Reading the interface of a minibinder for an MmcB-related protein

The starting design is a helical minibinder of 85 residues that lays its third helix across strands and a loop of the target, a DNA repair MmcB-related protein from Rhodobacterales. All structures and binding outcomes here are computed, and none comes from an experiment.

Target sequence: MNTPGQRLARGTCRHLHTHGFVCLEEVIPTPGLRVDVMALGPKGKIWVVECKSSRADFMADGKWQNYLPWCDRFFWAVDTQFPTDLLPPDTGLIFADDYDAEIIRMGPDQKLPPPRRKSITHIFARAAALRLQALRDPNHLSLRI

Starting sequence: SEEEARRKVERAIREAQEQLRKAEEVGLSGDEKYKEHVREFERLVEEFKNAKAENFKKIERKLLSLVLRIKRLIYEQEERLARAQ

Predicted starting complex, target first:
Amino acid sequence: MNTPGQRLARGTCRHLHTHGFVCLEEVIPTPGLRVDVMALGPKGKIWVVECKSSRADFMADGKWQNYLPWCDRFFWAVDTQFPTDLLPPDTGLIFADDYDAEIIRMGPDQKLPPPRRKSITHIFARAAALRLQALRDPNHLSLRI
Amino acid sequence: SEEEARRKVERAIREAQEQLRKAEEVGLSGDEKYKEHVREFERLVEEFKNAKAENFKKIERKLLSLVLRIKRLIYEQEERLARAQ
Repeated sequence: MNTPGQRLARGTCRHLHTHGFVCLEEVIPTPGLRVDVMALGPKGKIWVVECKSSRADFMADGKWQNYLPWCDRFFWAVDTQFPTDLLPPDTGLIFADDYDAEIIRMGPDQKLPPPRRKSITHIFARAAALRLQALRDPNHLSLRI
Repeated sequence: SEEEARRKVERAIREAQEQLRKAEEVGLSGDEKYKEHVREFERLVEEFKNAKAENFKKIERKLLSLVLRIKRLIYEQEERLARAQ
């Protein structure tokens, strides 16, 4: 059973795929920072999406600005009932449910410096490969523990 | 700009029309939620025709919210049809 935030992430990832992005959930671009969705797009664009299911969920996130150095664009993903006027206006906005999403506004394009882009792309690729290996050979990864 | 905002509303209208067409294709023409969405779509198009440019972003947001709700209704119908087999 998926949490509300996981349902938002699924719809977001499904929608971003139609725009040429591939997504991973729960990526850690640096120790201590976990993003809900990281999307890797054409020509190396990196988008980060944070999923918020309620006012309380949003208010508990005191340090969301820490995601900004790790992406070209940052988005909130919320359902259509979410009080969107709580969200910082200079950020992206996505409406989502568990099957699809719509981009409501893009937010600023804060182009990543090339060394940071290379590092994040490497992290993304390693995470994707490890998760694929876990699916293809789960007993090998279990034996390593 | 005003012209960019107008184009975005027009794009959202086209997307909503596409989703309404898809809903009809899966057998939702008589569905009460589908009919509510059609009425809401018609109201939003009329609101756009009468709107000042300062309201275009608000109308676009409402149209995109409607698009998502129509997509959800289509999915639910497809699930019902799949279970009926």

Binder Leu64 and Leu68 rest on target Ile104 and Phe95 respectively, and binder Arg61 hydrogen-bonds to target Thr84. Further along, binder Lys71 and Arg72 form salt bridges with target Asp97, Asp98, Asp100 and Glu102. Binder Glu15, on the first helix, lies near target Glu102. Each step mutates the current lead, the best design so far, and is compared with it.

1. What does p.Arg61His do to the starting design? Result: it is predicted to diminish binding. Arg61 bonds to target Thr84 and leans on Phe95. The shorter histidine may not reach them here, but the variant's placement is too uncertain to tell.

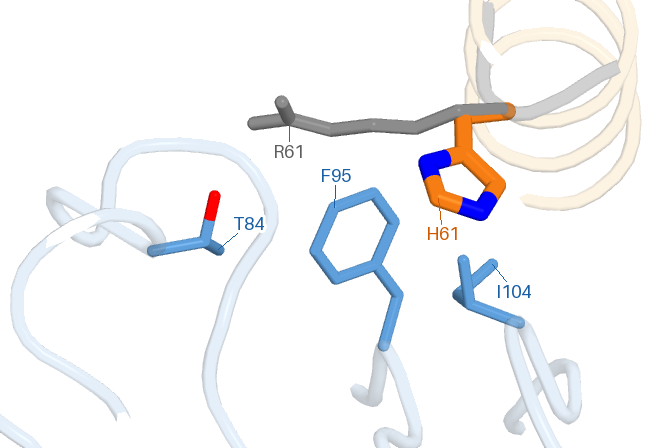
Mutation p.Arg61His overlaid on the lead's pose near target Thr84 and Phe95, with the old side chain gray, the new one orange and target residues blue. The close-ups each come from a single predicted structure, whose polar contacts are dashed; the text follows the consensus of the predictions, so the two can differ.

2. How does p.Leu64Asn + p.Leu68Asn + p.Lys71Ile + p.Tyr75Ile fare? Result: it ranks worse, with no reliable pose. Both leucines turn polar, Lys71 loses its charge, and the ring against target Tyr99 goes. Any of these could be responsible.

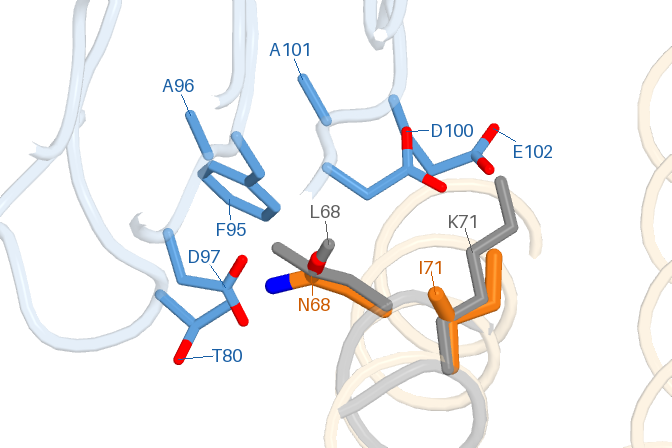
Mutations p.Leu68Asn and p.Lys71Ile overlaid on the lead's pose near target Phe95, Asp100 and Glu102.

3. What follows from p.Val67Ala? Result: predicted affinity is essentially unchanged, and the lead stays. Valine rests against target Glu102, while alanine only grazes it, suggesting that this contact contributes little.

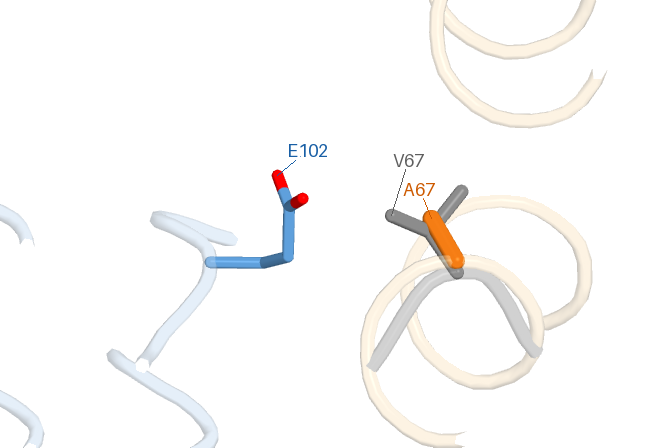
Mutation p.Val67Ala beside target Glu102.

4. What is the effect of p.Leu64Tyr? Result: it is predicted to boost binding and becomes the current lead. Leucine reaches only target Ile104, whereas tyrosine spans Phe95, Glu102 and Ile104, probably covering the strands more fully. Binder Lys57 also gains a salt bridge to target Asp85.

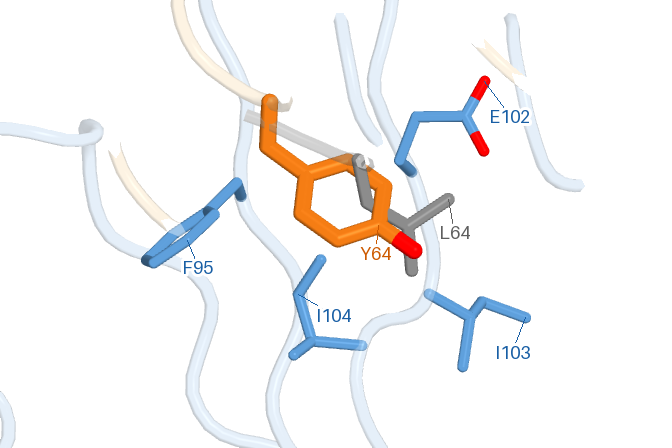
Mutation p.Leu64Tyr with target Phe95, Glu102 and Ile104.

5. Where does p.Arg11Val + p.Gln19Tyr + p.Tyr64Arg + p.Lys71Glu land? Result: far behind in the prediction, without a dependable placement. The set removes the Tyr64 ring and the arginine bonded to the backbone of target Ile103. Glu71 would also face acidic target Asp100 and Glu102, a plausible source of repulsion.

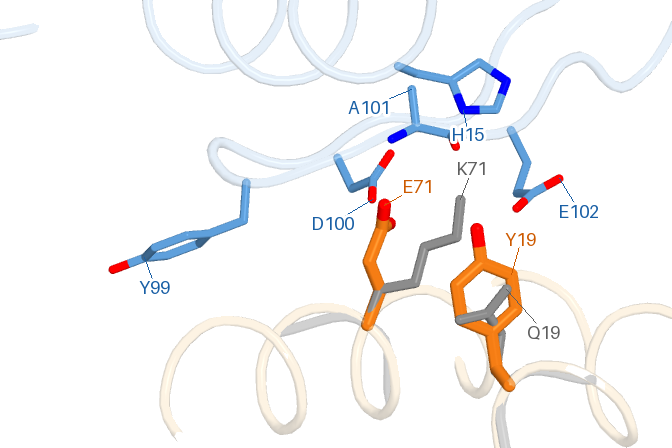
Mutations p.Lys71Glu and p.Gln19Tyr overlaid on the lead's pose near target His15, Asp100 and Glu102.

6. How about p.Ser1Asn + p.Ala5Lys + p.Arg61His + p.Tyr64Trp? Result: it is expected to be a much weaker binder, and its pose is unresolved. Binder positions 1 and 5 have no lasting target contact, so suspicion falls on histidine at 61 or bulky tryptophan at 64, though neither is isolated.

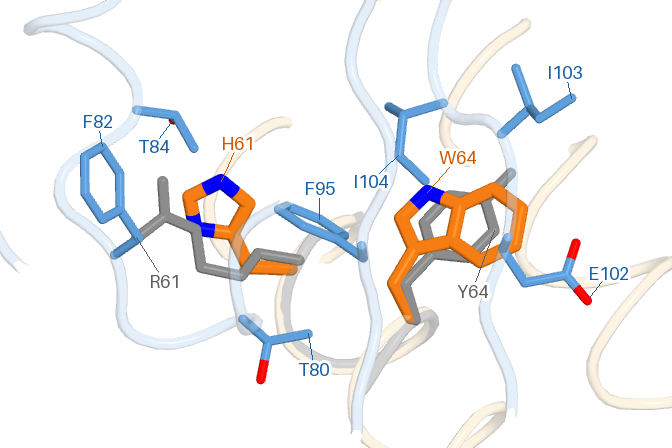
Mutations p.Arg61His and p.Tyr64Trp overlaid on the lead's pose near target Thr80, Phe95 and Ile104.

7. What happens with p.Leu68Gln + p.Arg72Gln? Result: predicted affinity is far lower, and no clear pose emerges. Leu68 nestles against target Phe95, Ala96 and Ala101, while Arg72 pairs with target Asp97 and Asp98. Polar, neutral glutamine probably replaces neither role well.

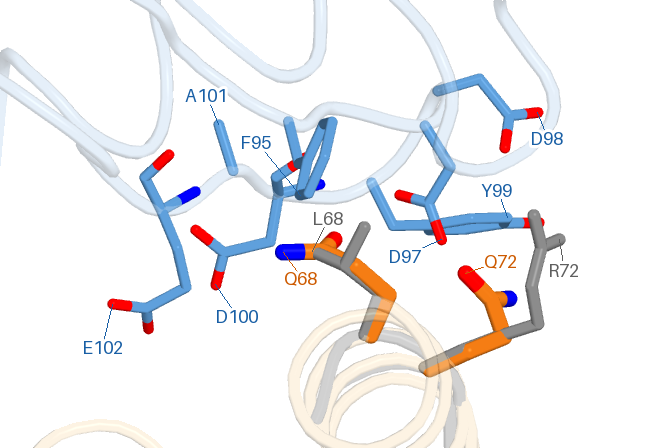
Mutations p.Leu68Gln and p.Arg72Gln overlaid on the lead's pose near target Phe95, Asp97 and Asp98.

8. What does p.Glu15Lys change? Result: it comes out far ahead in the prediction and takes the lead. Glutamate holds a negative charge near target Glu102, and lysine forms a salt bridge there instead. Turning repulsion into attraction likely explains the gain.

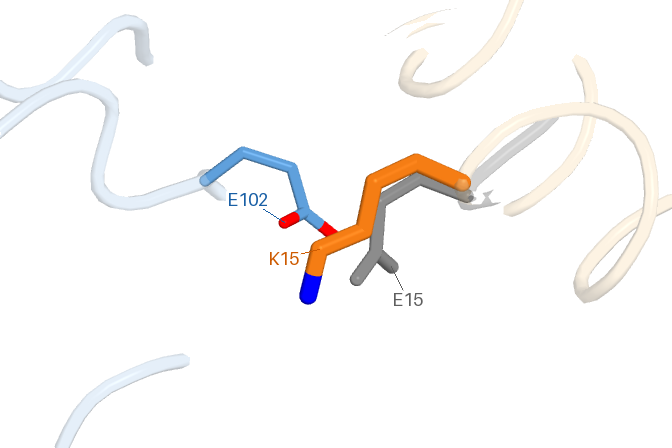
Mutation p.Glu15Lys beside target Glu102.

9. How does p.Arg61His behave in this background? Result: it ranks about level, and the lead is kept. Histidine gives up arginine's hydrogen bonds to target Thr80, Phe82 and Thr84 but sits against Thr84 and Phe95. The contrast with step 1 suggests that an interface with Tyr64 and Lys15 tolerates it better.

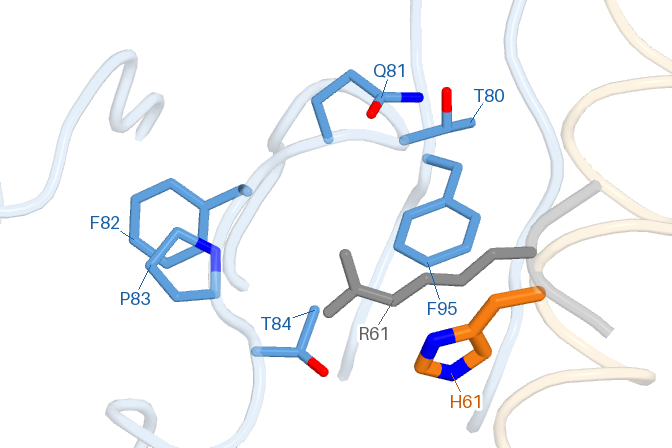
Mutation p.Arg61His with target Thr80, Phe82, Thr84 and Phe95.

10. What comes of p.Arg61Phe + p.Tyr64Leu? Result: it is predicted to diminish binding sharply. Phe61 touches target Phe95 and Ile104 but loses arginine's hydrogen bonds, and Leu64 keeps only Ile104. Binder Arg11 and Lys57 also lose their partners. Undoing step 4 probably contributes.

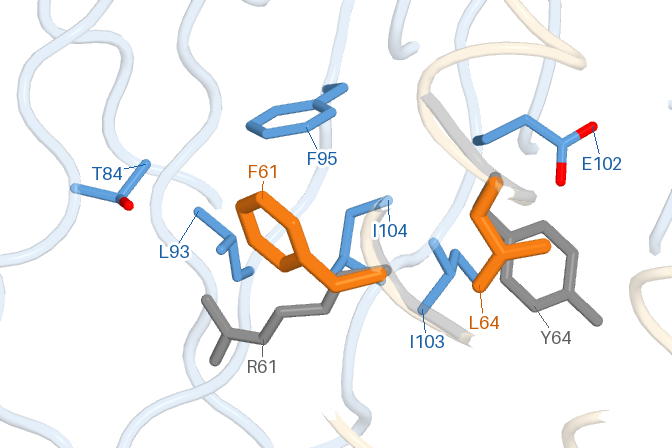
Mutations p.Arg61Phe and p.Tyr64Leu near target Thr84, Phe95 and Ile104, with the old binder overlaid on the new pose.

11. How does p.Arg11Lys + p.Leu68Phe + p.Lys71Glu + p.Arg72Gln compare? Result: it ranks much worse and cannot be placed with confidence. Both positive charges facing the target's acidic loop disappear, one of them reversed, and phenylalanine may crowd the space Leu68 fills. Their separate costs are unknown.

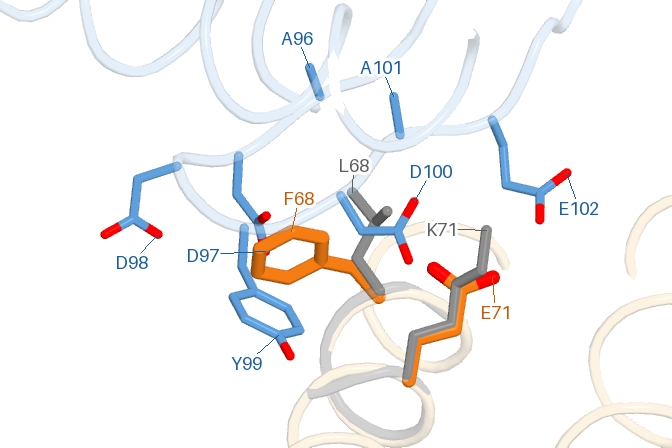
Mutations p.Leu68Phe and p.Lys71Glu overlaid on the lead's pose near target Ala96, Asp100 and Glu102.

12. What about p.Lys15Ala + p.Glu60Trp + p.Tyr64Leu + p.Tyr75Trp? Result: predicted affinity falls a long way. Trp60 reaches target Phe95 and Ile104, and Trp75 hydrogen-bonds to target Tyr99 and Asp100. However, Ala15 and Leu64 both let go of target Glu102, and the new contacts apparently cannot compensate.

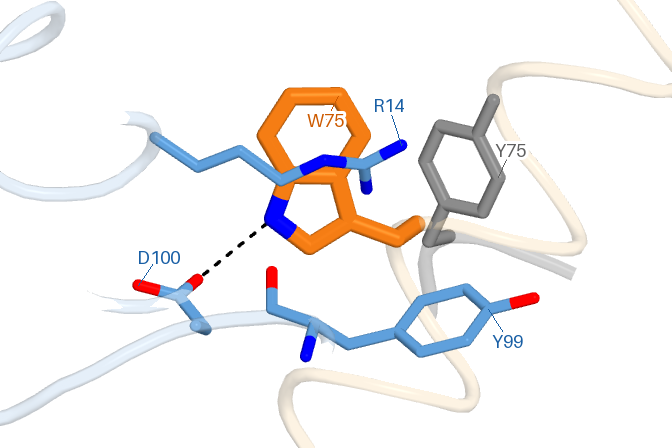
Mutation p.Tyr75Trp with target Arg14, Tyr99 and Asp100.

13. Where does p.Glu60Met + p.Arg61Ile leave the design? Result: ahead in the prediction, as the new lead. Ile61 trades hydrogen bonds for nonpolar contact with target Thr80 and Phe95, and binder Lys57 now bonds to target Thr84. Met60 makes no lasting contact, though removing a negative charge near an acidic target may help. The credit cannot be divided.

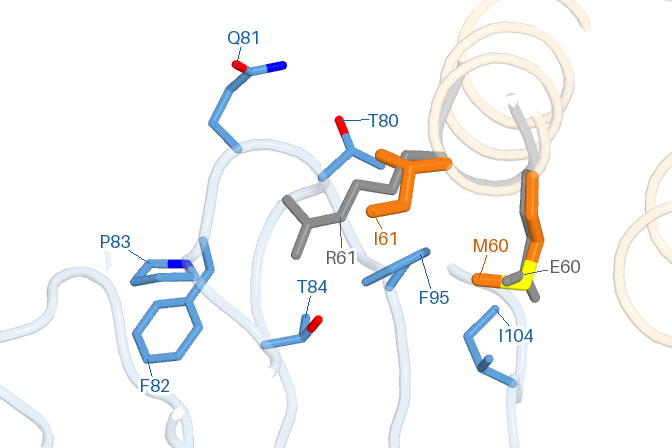
Mutations p.Arg61Ile and p.Glu60Met near target Thr80, Phe95 and Ile104.

14. What does p.Ile61His + p.Ser65Asn bring? Result: predicted binding holds about steady, so the lead remains. His61 hydrogen-bonds to target Thr84 and the Thr80 backbone, while Asn65 touches Thr80 as serine does. The new bonds may only repay the cost of shedding water from polar groups.

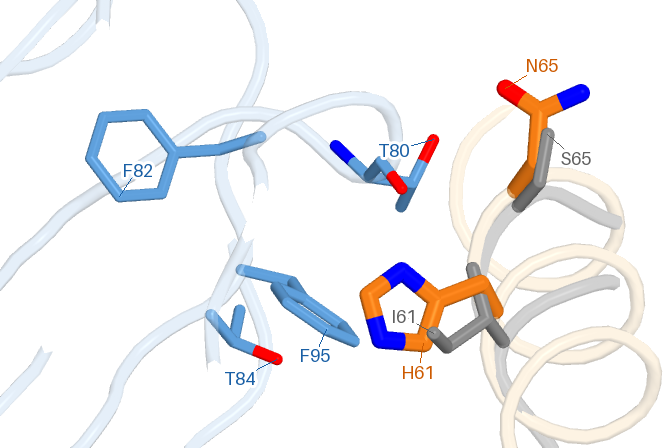
Mutations p.Ile61His and p.Ser65Asn with target Thr80, Thr84 and Phe95.

15. What is the outcome of p.Lys57Asp? Result: it is expected to be a weaker binder. Lysine bonds to target Thr84 and pairs with Asp85. The short, acidic aspartate does neither, which probably costs binding in this background.

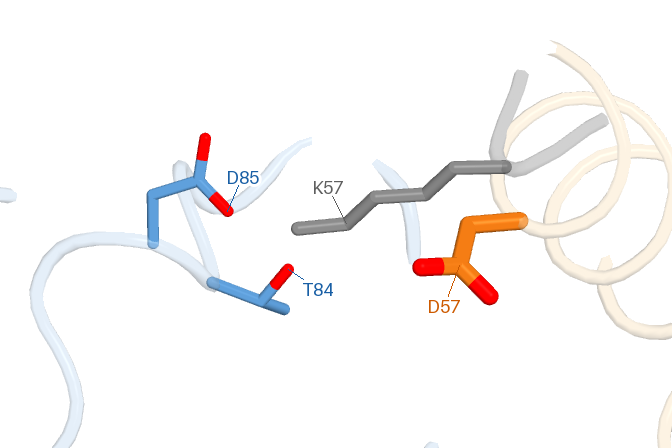
Mutation p.Lys57Asp near target Thr84 and Asp85.

16. How does p.Lys57Asp + p.Ile61His + p.Ser65Asn + p.Tyr75Gly perform? Result: it is predicted to boost binding and becomes the lead. Asp57 again loses lysine's contacts, but His61 bonds to target Thr80 and Thr84, and Asn65 to Thr80. Gly75 nearly leaves target Tyr99, which now bonds to binder Glu79, while binder Lys71 reaches target His15. Only the glycine is new relative to steps 14 and 15, so removing the ring may let the helix settle differently, although it is never tested alone.

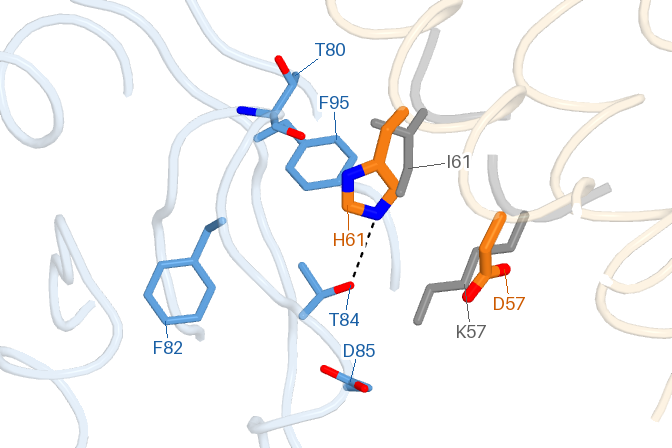
Mutations p.Ile61His and p.Lys57Asp with target Thr80, Thr84, Asp85 and Phe95.

17. What does p.Leu68Arg do? Result: predicted affinity is much lower. Arginine keeps contact with target Asp97 but abandons Phe95, Ala96 and Ala101, and the new bonds from binder Lys71 and Glu79 vanish. Despite the nearby acids, this spot appears to need a nonpolar side chain.

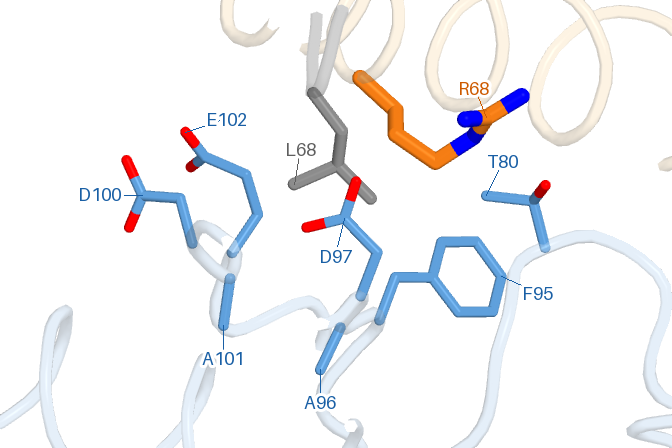
Mutation p.Leu68Arg with target Phe95, Ala96, Asp97 and Ala101.

18. What follows from p.Arg11Ile? Result: it ranks about the same, and the lead stays. Isoleucine loses arginine's hydrogen bond to the backbone of target Ile103, so that bond seems dispensable.

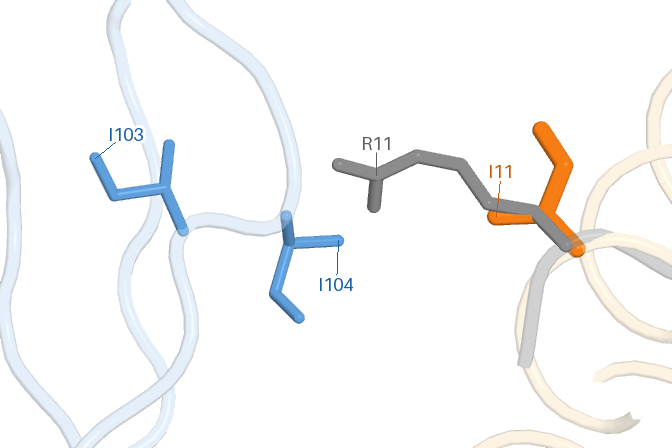
Mutation p.Arg11Ile near target Ile103 and Ile104.

The best design is the one from step 16. It has a confidently modelled interface and comes out far ahead of the start in the prediction, carrying p.Glu15Lys + p.Lys57Asp + p.Glu60Met + p.Arg61His + p.Leu64Tyr + p.Ser65Asn + p.Tyr75Gly.

Final sequence: SEEEARRKVERAIRKAQEQLRKAEEVGLSGDEKYKEHVREFERLVEEFKNAKAENFDKIMHKLYNLVLRIKRLIGEQEERLARAQ

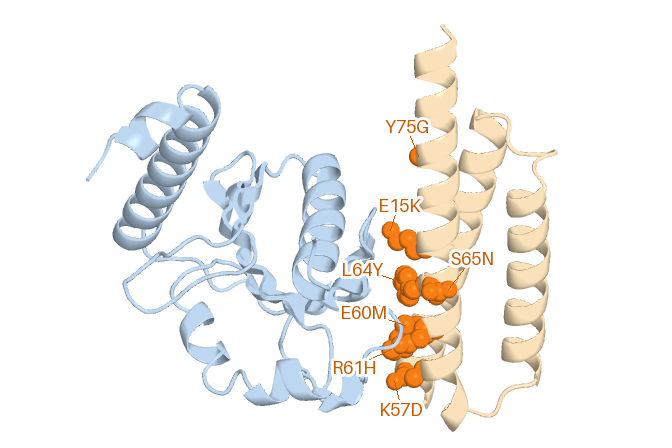
The final complex, with the target pale blue, the binder pale orange and side chains that differ from the start as orange spheres.

For this target, the predictions favor a nonpolar center bordered by positive charge. Tyrosine at binder position 64 covers target Phe95, Glu102 and Ile104, and leucine at 68 fits against target Phe95, Ala96 and Ala101. Lysine at 15 pairs with target Glu102. Lys71 and Arg72 meet the target's acidic stretch from Asp97 to Glu102, though they are only changed alongside other positions.

The edges are more forgiving. Binder position 61, facing target Thr80, Thr84 and Phe95, accepts arginine, isoleucine or histidine depending on its neighbors. Positions 11 and 67 tolerate losing their contacts, and 75 need not be large.

The predictions argue against acidic residues near target Glu102, polar or charged residues at binder position 68, and a return to leucine at 64. Aspartate at 57 is unfavorable alone yet present in the best design, so each mutation needs judging in its own background.